Q: The target is a CENP-V/GFA domain-containing protein from Eurotiomycetidae: MASPNPKTTGSCLCGKVRYELEGLPTNSVLCFCDNCRKATGSVCMANSWYKKEALNITQGKDNLATYSDNATDSGVTIERSFCTTCGSSVVSENKGKLPGVVIVSCGTIDFAEGESWGPPTMEYFCKRKAAWLTTSEGSEKFWGLT

The starting minibinder is: GLEDYTPTPEEEAEVEAIMAEFKEKYPQYKDVEPDSPKAGVMLLDLQLFGRDDPGALRAIAYRYRDVLALFQ

A: All structures and binding effects discussed here are computed, not measured in a laboratory.

Q: With that binder as the template, what does F71Q do?

A: Predicted binding is reduced. F71, in the binder's third helix, nestles against target W49, L98 and V101. Glutamine touches and hydrogen-bonds to W49 but loses the aliphatic partners, suggesting that a polar bond is a poor substitute for filling this hydrophobic patch.

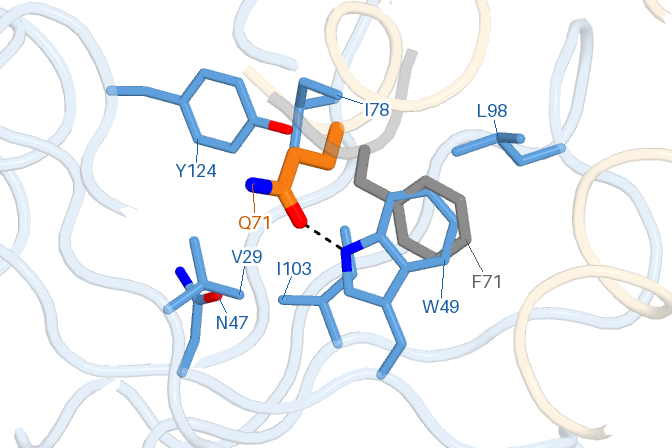
F71Q near target W49, L98 and I103, with the old side chain gray, the new one orange and target residues blue. Here and below, any dashes link polar atoms that lie close in one sampled model; the text goes by what most predictions agree on, which may be fewer bonds.

Q: What about G40K, in the second helix?

A: It is predicted to destabilize the complex greatly. The glycine just grazes target L98 and V101, and with lysine there is no reliable bound arrangement. A long, charged side chain probably cannot fit against that nonpolar surface.

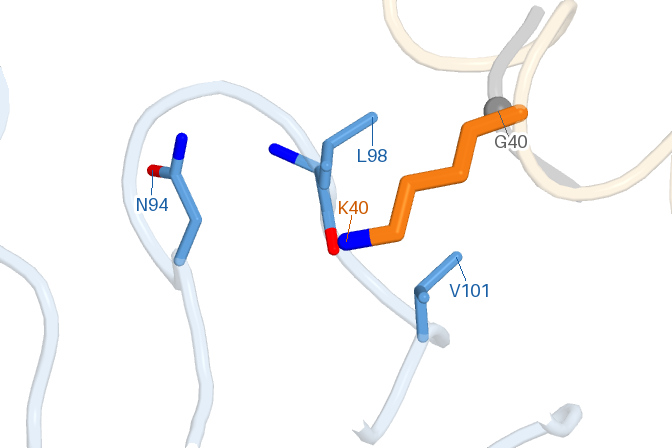
G40K laid onto the template's pose, beside target N94, L98 and V101.

Q: And E21A, Q47M and Y64F together?

A: Predicted binding improves, and this design becomes the template. In the second helix, Q47 only skims target W49 and M122, whereas methionine settles against M122. That nonpolar pairing may help, but the swaps cannot be credited separately. Binder positions 21 and 64 make no lasting target contact before or after.

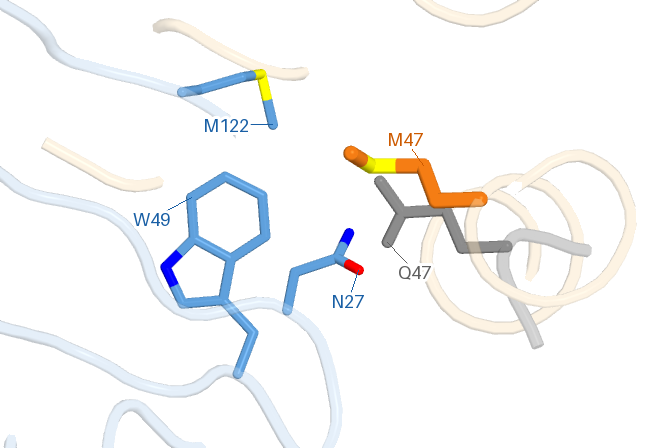
Q47M with target N27, W49 and M122.

Q: How do R58P, A69L and Q72E fare?

A: Predicted binding falls sharply. In the template, R58 forms a salt bridge with target E140, A69 touches target L145, and the terminal Q72 lies against target Y124 and L145. The variant cannot be placed with confidence. Proline removes the positive charge and may distort the third helix, though any of the swaps could contribute.

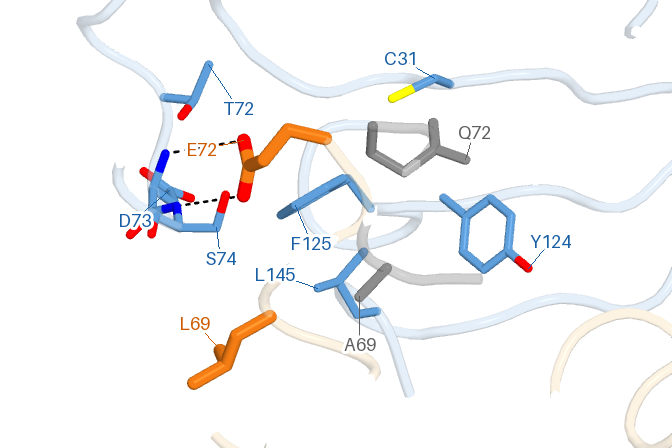
Q72E and A69L near target C31, Y124 and L145.

Q: What happens with L2G, Y29A and R58Q?

A: The complex is predicted to be much less stable. Binder L2 normally leans on target F142, binder Y29 brushes target K51, and R58 pairs with target E140. No dependable pose emerges, so blaming the missing hydrophobic side chains or salt bridge is only an inference.

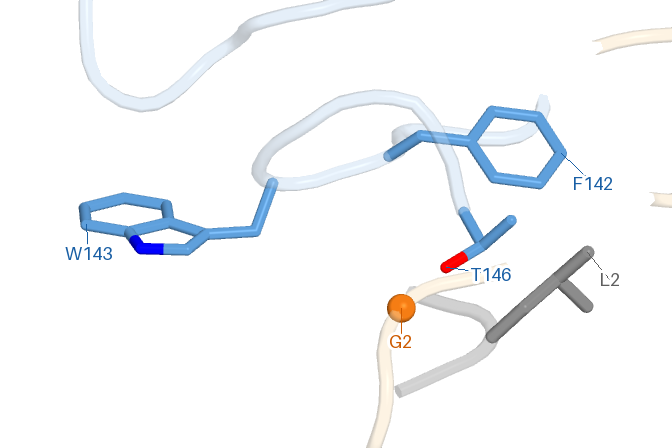
L2G laid onto the template's pose, near target F142, W143 and T146.

Q: What about D4N, P34E and A61Y?

A: They are predicted to stabilize the complex, and all join the template. In the third helix, A61 scarcely reaches target F142, while tyrosine rests against target M122 and E140. Binder M47 gives up its M122 contact. The ring's broader surface plausibly helps, although the loop swaps, which have no steady target contacts, may also matter.

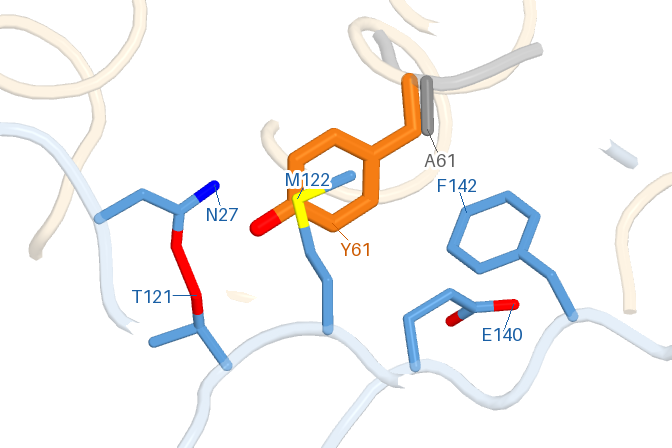
A61Y with target M122, E140 and F142.

Q: Does L70A change anything?

A: Predicted binding is essentially unchanged, and the template keeps leucine. Either residue at this third-helix position touches target K97 and L98 and hydrogen-bonds through its backbone to target N94. These contacts apparently need little side-chain bulk.

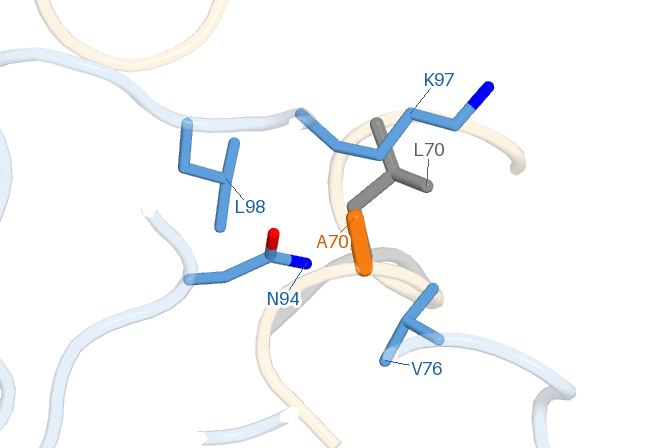
L70A beside target N94, K97 and L98.

Q: What comes of E3D, L48W and F71E?

A: Predicted binding is reduced. Binder D3 gains a backbone hydrogen bond with target T146, and W48 extends its position's reach from target T26 to M1 and L24. But E71 leaves the hydrophobic patch for target T72, S74 and I78, making hydrogen bonds while approaching the like charge of target D73. Binder L70 also loses its bond to target N94. Vacating the patch may outweigh the gains.

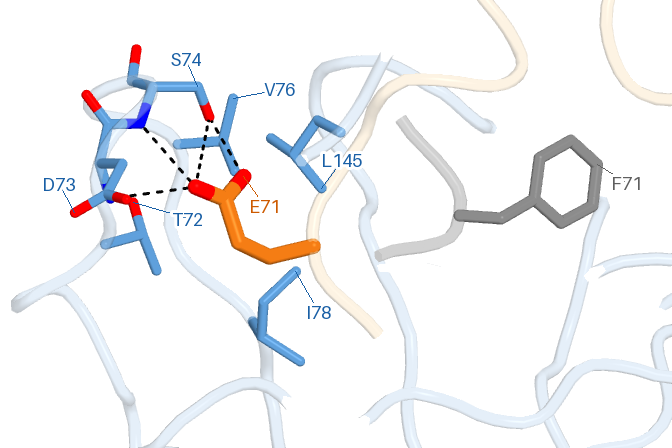
F71E near target T72, D73 and S74, with the old binder laid onto the new pose.

Q: And G1Q, L2A and R51F?

A: This combination is predicted to destabilize the complex. The backbone hydrogen bond between binder G1 and target K141 disappears, and A2 merely brushes target W143 where leucine rested on F142. Binder position 51 has no persistent target contact either way, so a loosened N-terminus is a plausible cause.

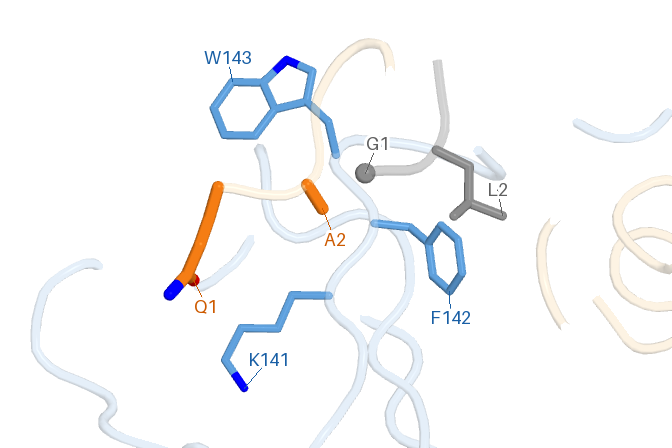
L2A and G1Q near target K141, F142 and W143, with the old binder laid onto the new pose.

Q: How does L48E compare with the template?

A: Predicted binding stays about level, and the swap is not kept. This second-helix leucine lies against target T26, which glutamate hardly reaches. The contact seems to contribute little.

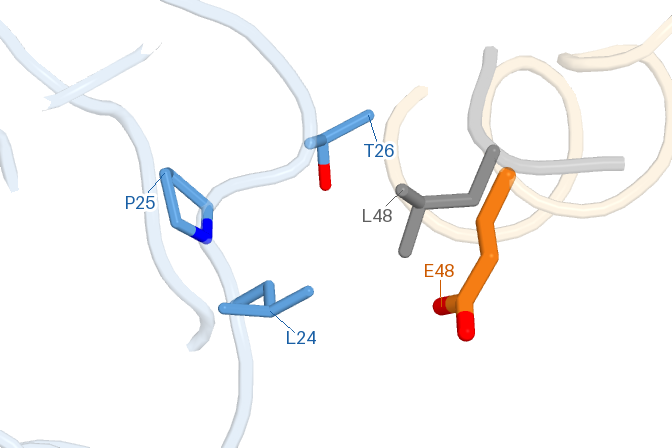
L48E beside target L24, P25 and T26.

Q: What do R65E, L70A and F71A do?

A: They lower predicted binding. Binder position 65 still touches target T146, and A70 retains leucine's contacts. A71 keeps target W49 and I103 but loses L98 and V101, while the binder's N-terminus releases target K141 and F142. Since L70A alone is neutral, suspicion falls on the missing ring or the charge reversal.

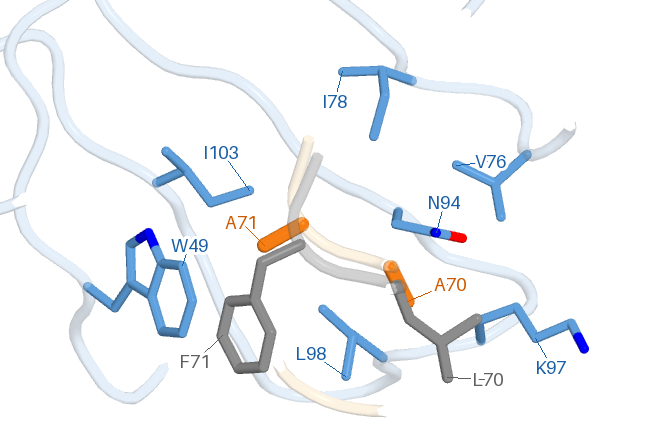
L70A and F71A with target W49, N94, L98 and I103.

Q: What about V41Q, M47F and Y61H?

A: The modelled complex is less stable. Binder Q41 keeps target G100 but loses K51, and F47 keeps target N27 but loses W49, both of which M47 touches in this template. H61 trades target E140 for Y124 and F142. Binder G1 and L68 also lose their holds on target K141 and M122, respectively, so no single cause stands out.

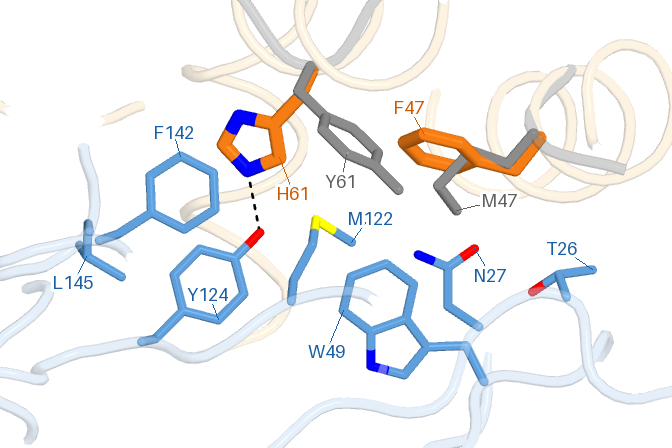
Y61H and M47F among target N27, W49, M122 and Y124.

Q: What does Q72P do at the binder's C-terminus?

A: Predicted binding is greatly reduced. Glutamine lies along target Y124 and L145, whereas proline moves to target I78 and I103, and binder L44 loses target T26. Proline's constrained backbone may steer the tail away from a better resting place.

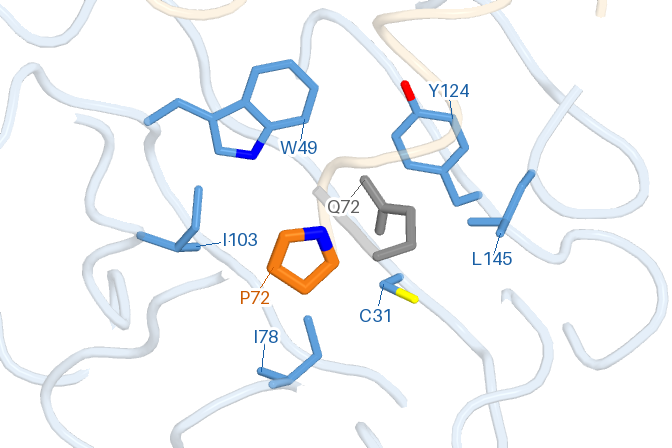
Q72P with target I78, I103, Y124 and L145.

Q: And G50V, in the second helix?

A: It is predicted to stabilize the complex and enters the template. Neither residue makes steady contact with the target, so the interface does not explain the gain. Valine might restrict a flexible backbone or improve the binder's internal packing.

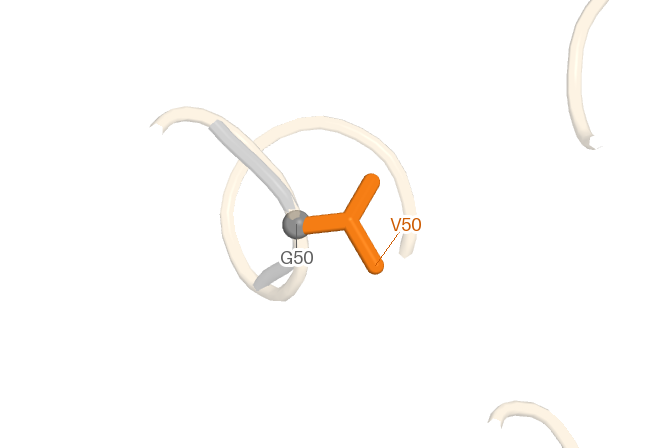
G50V, with no target residue close enough to be drawn.

Q: What does Y61H do alone?

A: Predicted binding drops. Histidine keeps target M122, meets F142 and hydrogen-bonds to Y124, but loses tyrosine's contact with target E140. Binder L44 also slips off target T26. The larger ring spanning M122 and E140 seems worth more than the new hydrogen bond.

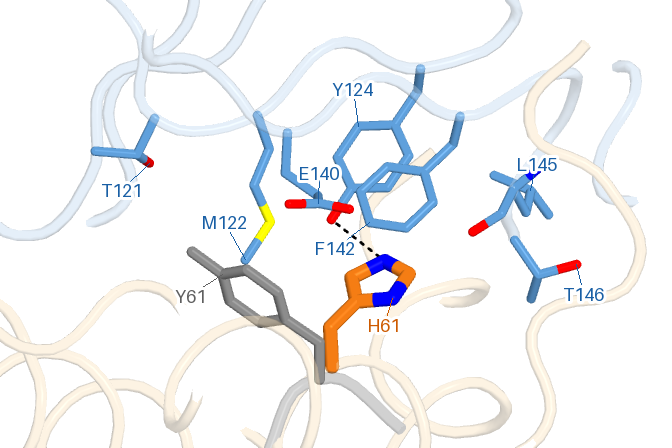
Y61H with target M122, Y124, E140 and F142.

Q: How about Y61L, L70V and F71I?

A: Together they reduce predicted binding. L61 has no stable target contact, and I71 retains target W49, L98 and V101 but loses I103. V70 preserves leucine's contacts and adds target V76, while binder Q72 loses target L145. Aliphatic side chains may lack the reach and flat faces of the rings they replace.

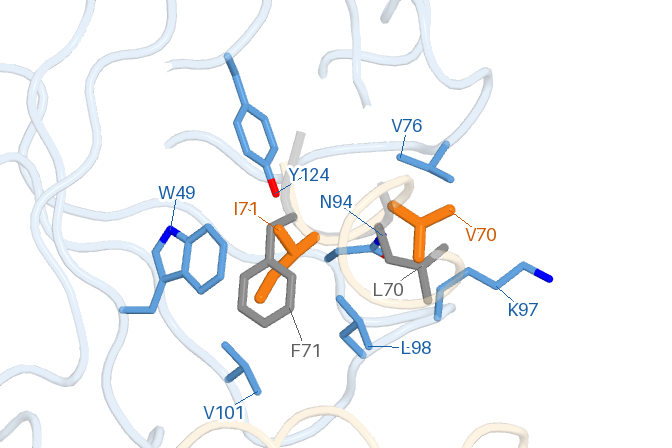
F71I and L70V near target W49, V76, L98 and V101.

Q: Which design is best overall?

A: The template carrying D4N, E21A, P34E, Q47M, G50V, A61Y and Y64F. Its interface is modelled with confidence, and its predicted binding is far better than the starting design's.

Its sequence is: GLENYTPTPEEEAEVEAIMAAFKEKYPQYKDVEEDSPKAGVMLLDLMLFVRDDPGALRAIYYRFRDVLALFQ

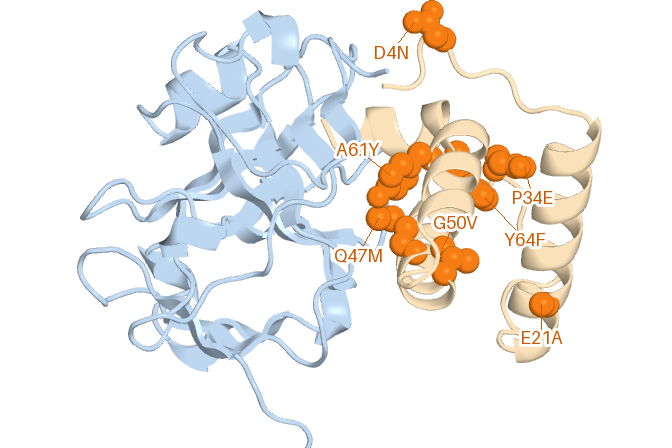
The final complex, with the target pale blue, the binder pale orange and side chains that differ from the start as orange spheres.

Q: What does this target want from a binder?

A: The predictions favor aromatic rings on the third helix: phenylalanine at 71 against target W49, L98, V101 and I103, and tyrosine at 61 across target M122 and E140. Nonpolar binder residues V41, L44, M47 and L68 extend the interface, with L44 and L68 both meeting target W49, though none is tested alone.

Around them, the favored design keeps salt bridges from binder D45 to target K51 and binder R58 to target E140. Its G1 and L2 hold target K141 and F142, and its Q72 lies along target Y124 and L145. Binder position 48 tolerates glutamate, 70 tolerates alanine, and 50 prefers valine to glycine.

The predictions argue against lysine at binder position 40, where space appears tight, proline at 72, and smaller or more polar replacements for the rings at 61 and 71, even when those add a hydrogen bond.